Scientist: The target is an aminotransferase class I/classII domain-containing protein from Tengunoibacter tsumagoiensis: MALADFIAEGHFTRHLRRMRLLYIERRNALIDALTQEMGDMLNIPVPEAGMHLMAWLPEGMSAHLASQQAAAYDLHIMPISQSRPSQRDGLLFGFASATPKELRAGVKTLAKALRKKRPEL

The starting binder is an antibody Fv: VH: EVQLQQSGPELVKPGASVKMSCKASGYNFKQYTIHWNKQSHGKSLEWIGYIKPFYETAGYNHKFKGKATLTVDKSSSTAYMDVRTLTSEDSAVYYCGRTGDGAIAYWGQGTTLTVSS VL: DVLMTQTPLSLPVSLGDQASISCRSSQTLLDSNGNNYLEWYLQKPGQSPKLLIYKASNRFSGVPDRFSGSGSGTDFTLKISRVEAEDLGVYYCFQDLKEPLTFGGGTKLEIK

Where does it sit?

Colleague: The heavy chain covers target residues around D40, E59, R88 and R118, while the light chain meets target S83 and R84. Numbering is sequential along each chain. All structures and binding effects here are computed, not measured, and may be mistaken.

Scientist: The starting design is our reference. Heavy-chain F54 rests against target M41, P58 and M61. Would F54→Y be worth keeping?

Colleague: No, predicted binding declines. The mutant has no reliable pose, so I can only infer that the added hydroxyl suits this greasy patch poorly.

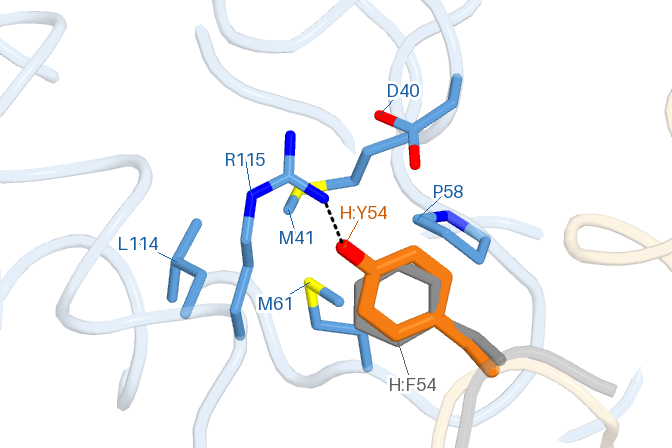
Heavy-chain F54→Y, with the old side chain gray, the new one orange and target residues including M41, P58 and M61 blue. These views use one predicted model apiece and draw its polar contacts as dashes; the text counts only contacts that most of the models share.

Scientist: Heavy-chain Y32 lies against target R88 and hydrogen-bonds to it. What happens to binding with Y32→D?

Colleague: It is predicted to get much weaker. The new geometry is uncertain, but aspartate's charge apparently cannot replace the ring's reach and surface.

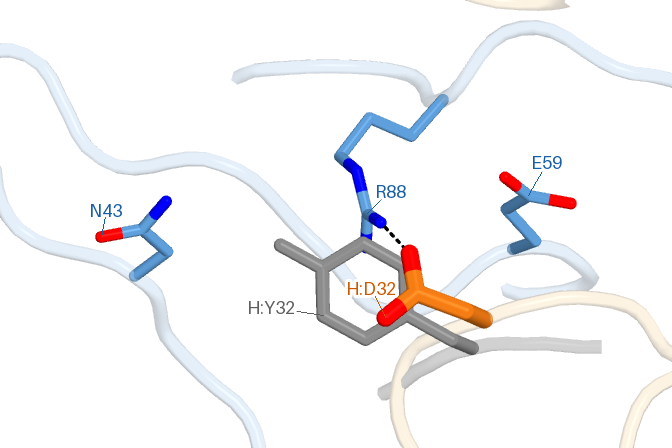
Heavy-chain Y32→D with target N43, E59 and R88.

Scientist: Heavy-chain G102 only grazes target S86. Does G102→L hurt binding?

Colleague: Yes, it hurts predicted binding. No dependable pose emerges; perhaps CDR-H3 needs glycine's small size or flexibility here.

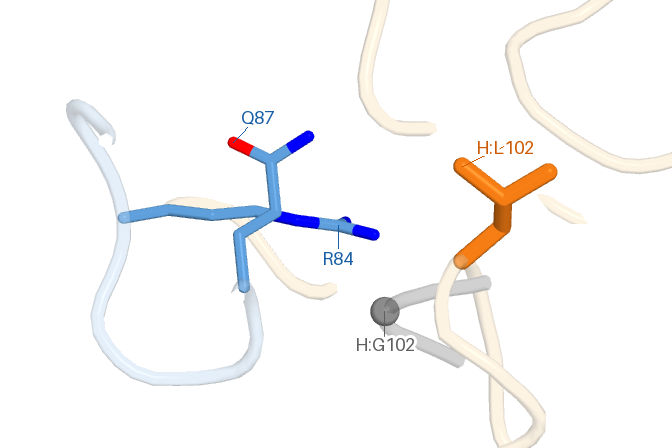
Heavy-chain G102→L with target R84 and Q87.

Scientist: Heavy-chain Y55 touches target M61, K117, R118 and P119 and hydrogen-bonds to the L114 backbone. Would you expect Y55→E to destabilise the complex?

Colleague: Yes, I expect severe destabilisation. Glutamate cannot be placed confidently, but a charged, flexible group probably makes a poor replacement for a well-packed ring.

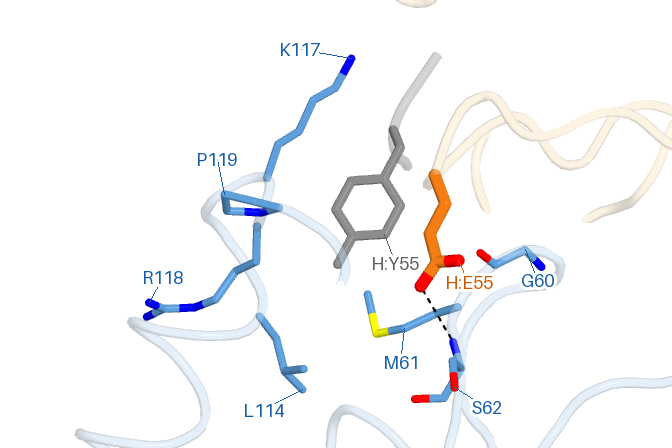
Heavy-chain Y55→E with target M61, L114 and R118.

Scientist: Heavy-chain Q31 contacts target M41 and R88, hydrogen-bonding to R88 and the L42 and E59 backbones. If Q31→E were adopted, would it be worth keeping?

Colleague: Yes, predicted binding improves greatly, and this mutant becomes the reference. The pose shifts: E31 meets target P58 and bonds backbone to backbone with E59 and G60. Heavy-chain T33 gains hydrogen bonds to the target's E59 and P85 backbones, and heavy-chain H35 to target S86. Heavy-chain N28 loses contacts with target G39 and D40, and heavy-chain K30 its salt bridge to D40. The benefit likely comes from the overall reseating, since the glutamate forms no salt bridge.

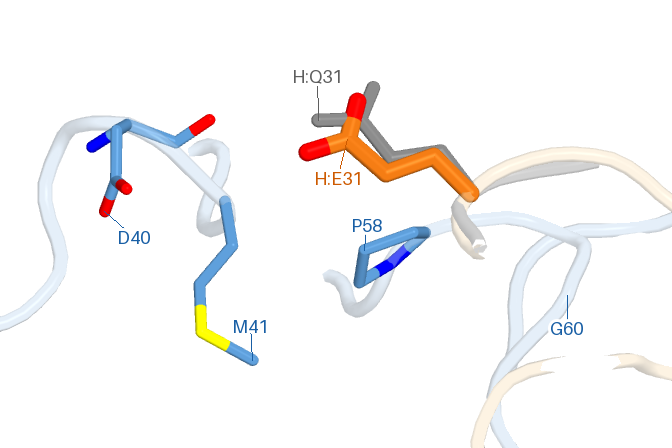
Heavy-chain Q31→E, with the old binder laid onto the new pose, beside target M41, P58 and G60.

Scientist: Light-chain E99 hardly reaches target S83 and P85. What happens if we go with E99→V?

Colleague: Modelled binding improves, so the substitution joins the reference. Valine settles against target P85, although heavy-chain T33 loses its bond to that backbone. A nonpolar side chain plausibly suits the proline ring better than a carboxylate.

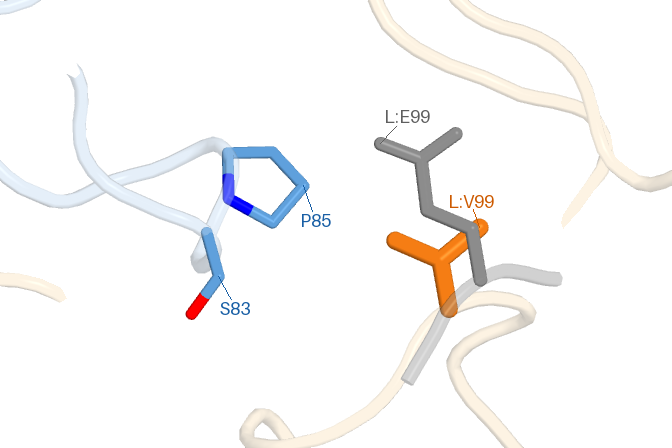
Light-chain E99→V with target S83 and P85.

Scientist: Heavy-chain T57 leans on target L65. Does T57→N hurt binding?

Colleague: No, it is predicted to help, and the reference takes it up. Asparagine still touches L65, and heavy-chain K52 gains contact with target S62. These small changes don't clearly explain the gain.

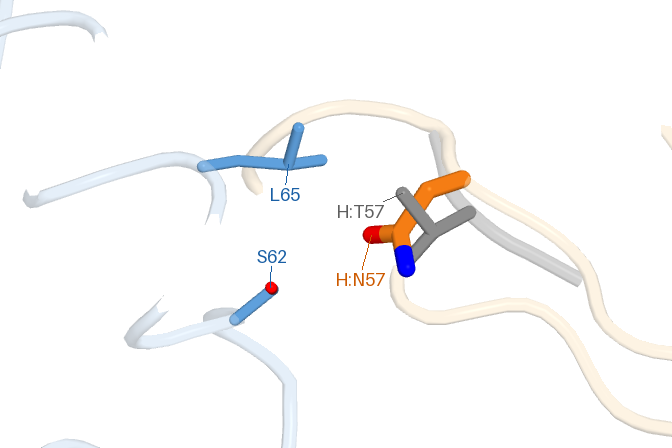
Heavy-chain T57→N with target S62 and L65.

Scientist: Heavy-chain F54 now sits against target M41 and M61, its backbone bonded to that of G60. Would F54→M destabilise the complex?

Colleague: Yes, the complex is predicted to be less stable. Methionine keeps the G60 and M61 contacts but loses M41, suggesting that the ring spans this patch better.

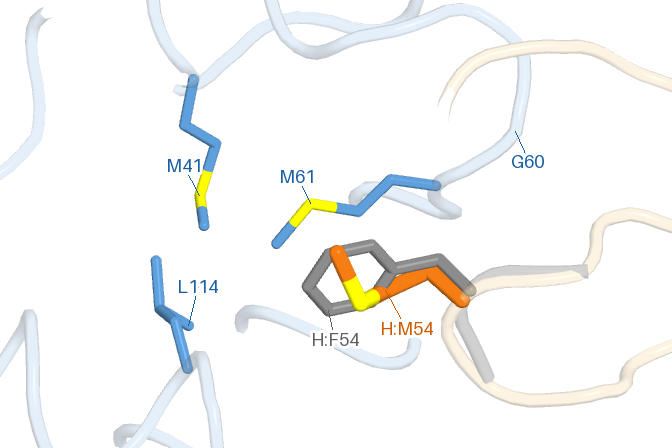
Heavy-chain F54→M with target M41, G60 and M61.

Scientist: Would heavy-chain F54→L be worth keeping against those same target methionines?

Colleague: No, computed binding declines sharply. Leucine retains target G60 and M61 and reaches R118, but also misses M41. Hydrophobicity seems insufficient without phenylalanine's shape.

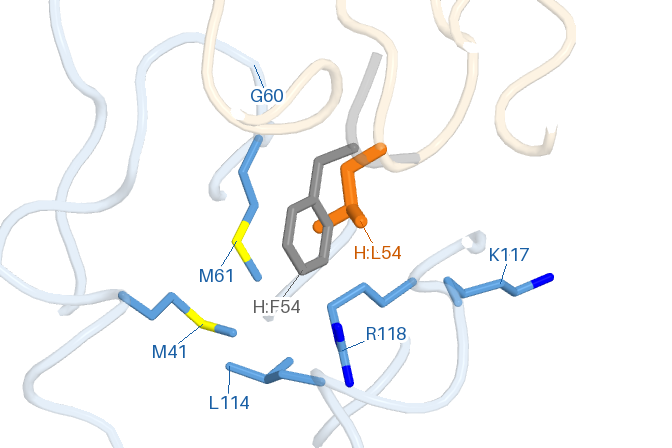
Heavy-chain F54→L with target M41, M61 and R118.

Scientist: Heavy-chain Y55 now contacts target M61, L65, A66, Q69 and R118, still bonding to the L114 backbone. What happens with Y55→L?

Colleague: Predicted binding gets far weaker. Leucine keeps target M61, L65 and A66, and its backbone bonds to R118, but the L114 bond and the packing against Q69 and R118 disappear. As with glutamate, losing the hydroxyl-tipped ring is the likely cause.

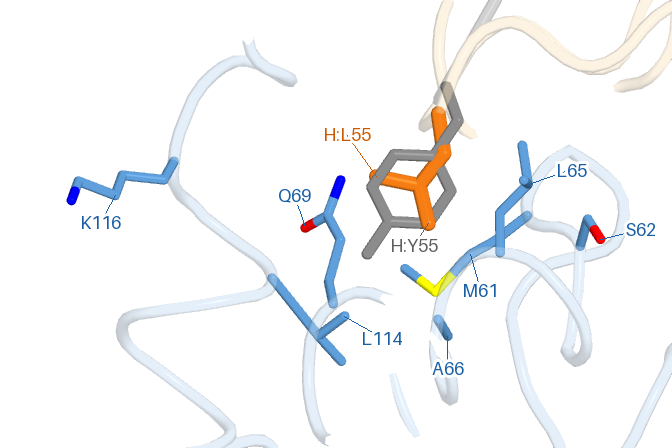
Heavy-chain Y55→L with target M61, L65, Q69 and L114.

Scientist: Heavy-chain T33 hydrogen-bonds to the target's E59 backbone. Does T33→V hurt binding?

Colleague: No, modelled binding is essentially unchanged, and the reference keeps threonine. Valine rests against E59 instead. Heavy-chain K52 trades its contacts with target E59, S62 and P85 for a salt bridge to D89, so gains and losses may cancel.

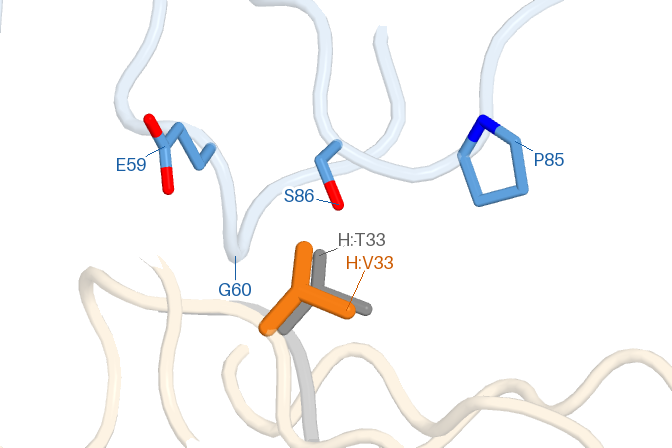
Heavy-chain T33→V with target E59, G60 and P85.

Scientist: Light-chain D96 holds target R84 through a salt bridge and a hydrogen bond from its own backbone. Would you expect D96→Y to destabilise the complex?

Colleague: Yes, destabilisation is predicted. Tyrosine only brushes R84, which also loses its bond to the heavy-chain G102 backbone. R84 gains a salt bridge with light-chain D31 and a hydrogen bond with light-chain Y37, apparently too little compensation.

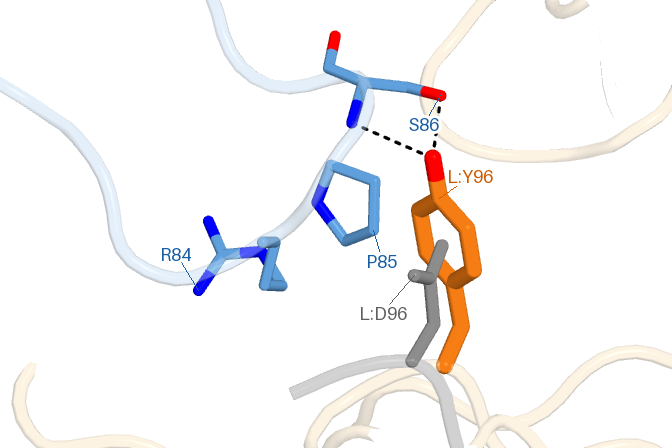
Light-chain D96→Y with target R84, P85 and S86.

Scientist: If light-chain D96→W replaced that same partner of target R84, would it be worth keeping?

Colleague: No, predicted binding declines. Tryptophan lies against target R84 and Q87, while R84 again pairs with light-chain D31 and loses its bond to heavy-chain G102. Both mutants suggest that aromatic bulk cannot replace a well-placed negative charge.

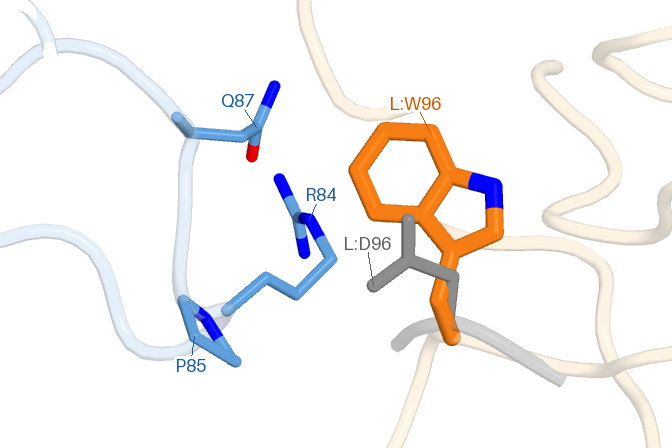
Light-chain D96→W with target R84, P85 and Q87.

Scientist: Heavy-chain T99 hydrogen-bonds to target E59 and touches S86. What happens with T99→F?

Colleague: Very little; computed binding is roughly unchanged, and the reference stands. Phenylalanine keeps S86 but loses the E59 bond, and heavy-chain G102 loses its bond to target R84. New packing of heavy-chain T33 against E59 may offset this.

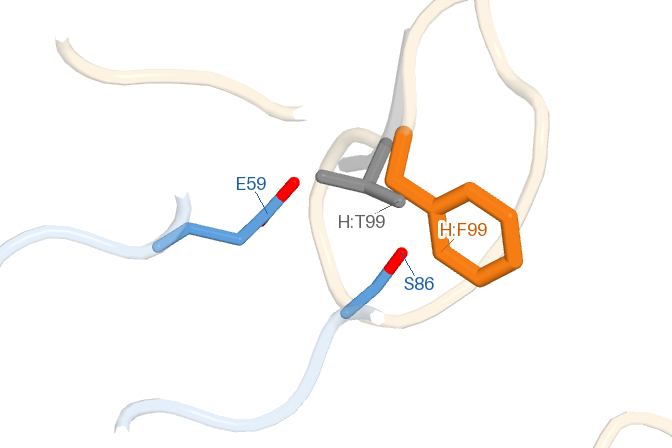
Heavy-chain T99→F with target E59 and S86.

Scientist: Heavy-chain K52 bonds to the target's E59 and P85 backbones and lies along G60 and S62. Does K52→R hurt binding?

Colleague: Yes, predicted binding suffers. Arginine keeps those contacts except S62, adding a bond to the target's Q87 backbone and a salt bridge to D89. However, heavy-chain Y55 switches its hydrogen bond from target L114 to Q69. The larger group may disturb its neighbours, though the contacts don't settle the cause.

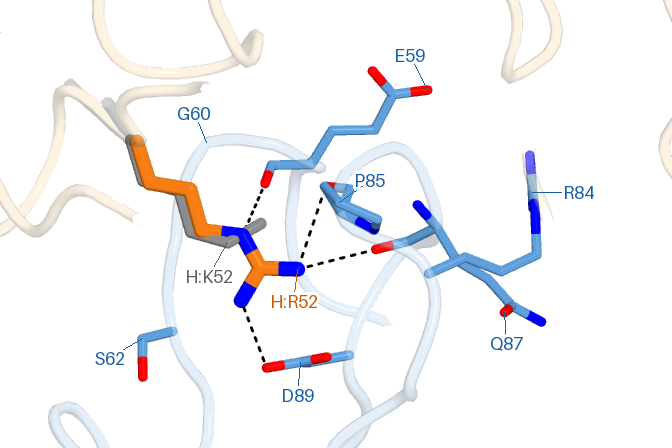
Heavy-chain K52→R with target E59, P85, Q87 and D89.

Scientist: Would heavy-chain K52→G, at that same position between target E59 and P85, destabilise the complex?

Colleague: Yes, a large loss of stability is expected. Glycine scarcely meets target E59 and G60, so losing the bridge between target loops is the probable cause.

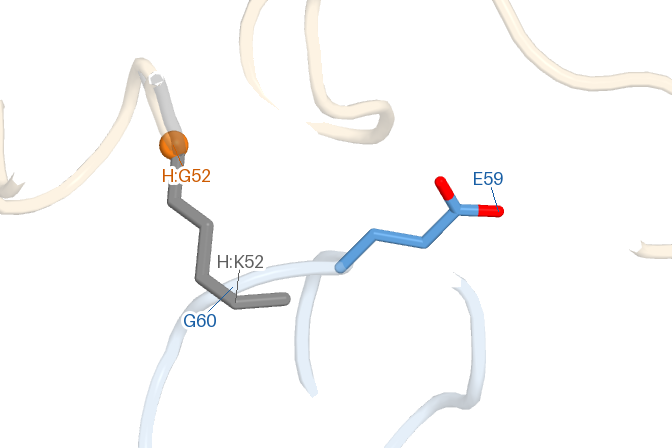
Heavy-chain K52→G, with the old binder laid onto the new pose, beside target E59 and G60.

Scientist: Heavy-chain Y32 now rests on target E59. Would Y32→F be worth keeping?

Colleague: Not especially; predicted binding barely changes, so tyrosine stays. Phenylalanine just skims target E59 and G60. The hydroxyl seems dispensable in this pose, whereas aspartate removes the whole ring in the starting one.

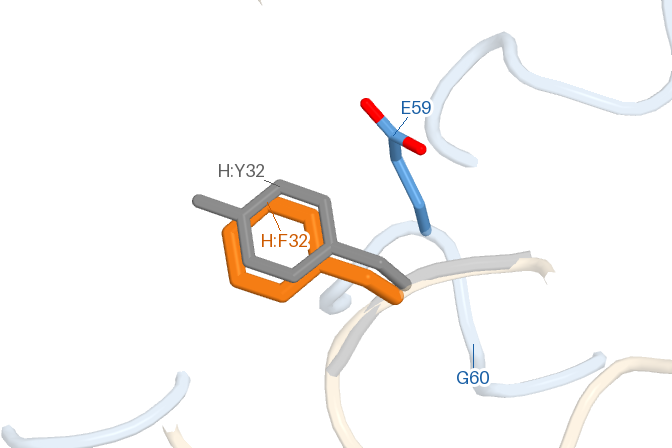
Heavy-chain Y32→F with target E59 and G60.

Scientist: Which design comes out best overall?

Colleague: The one combining heavy-chain Q31→E and T57→N with light-chain E99→V. Its interface is confidently modelled, and its predicted binding is far better than the starting design's: VH: EVQLQQSGPELVKPGASVKMSCKASGYNFKEYTIHWNKQSHGKSLEWIGYIKPFYENAGYNHKFKGKATLTVDKSSSTAYMDVRTLTSEDSAVYYCGRTGDGAIAYWGQGTTLTVSS VL: DVLMTQTPLSLPVSLGDQASISCRSSQTLLDSNGNNYLEWYLQKPGQSPKLLIYKASNRFSGVPDRFSGSGSGTDFTLKISRVEAEDLGVYYCFQDLKVPLTFGGGTKLEIK

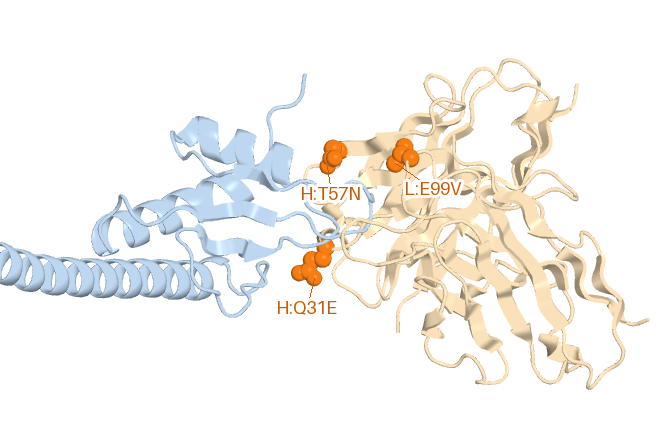
The final complex, with the target pale blue, the binder pale orange and the substituted side chains as orange spheres.

Scientist: What does this target want from a binder?

Colleague: The predictions favor aromatic rings in CDR-H2: heavy-chain F54 across target M41 and M61, and heavy-chain Y55 against the target helix around L65, bonding to the L114 backbone. They favor lysine at heavy-chain 52, linking the target's E59 and P85 loops, and aspartate at light-chain 96 facing target R84. They also prefer heavy-chain E31 with its shifted pose, heavy-chain N57 beside target L65, and a small nonpolar valine at light-chain 99 against target P85.

Heavy-chain Y32→F, T33→V and T99→F appear tolerated individually. The predictions argue against aliphatic replacements for heavy-chain F54 or Y55, an added hydroxyl on F54, arginine or glycine at heavy-chain 52, and aromatics at light-chain 96. At least in the starting pose, they also disfavor acidic replacements at heavy-chain 32 and 55, and leucine's bulk at heavy-chain 102.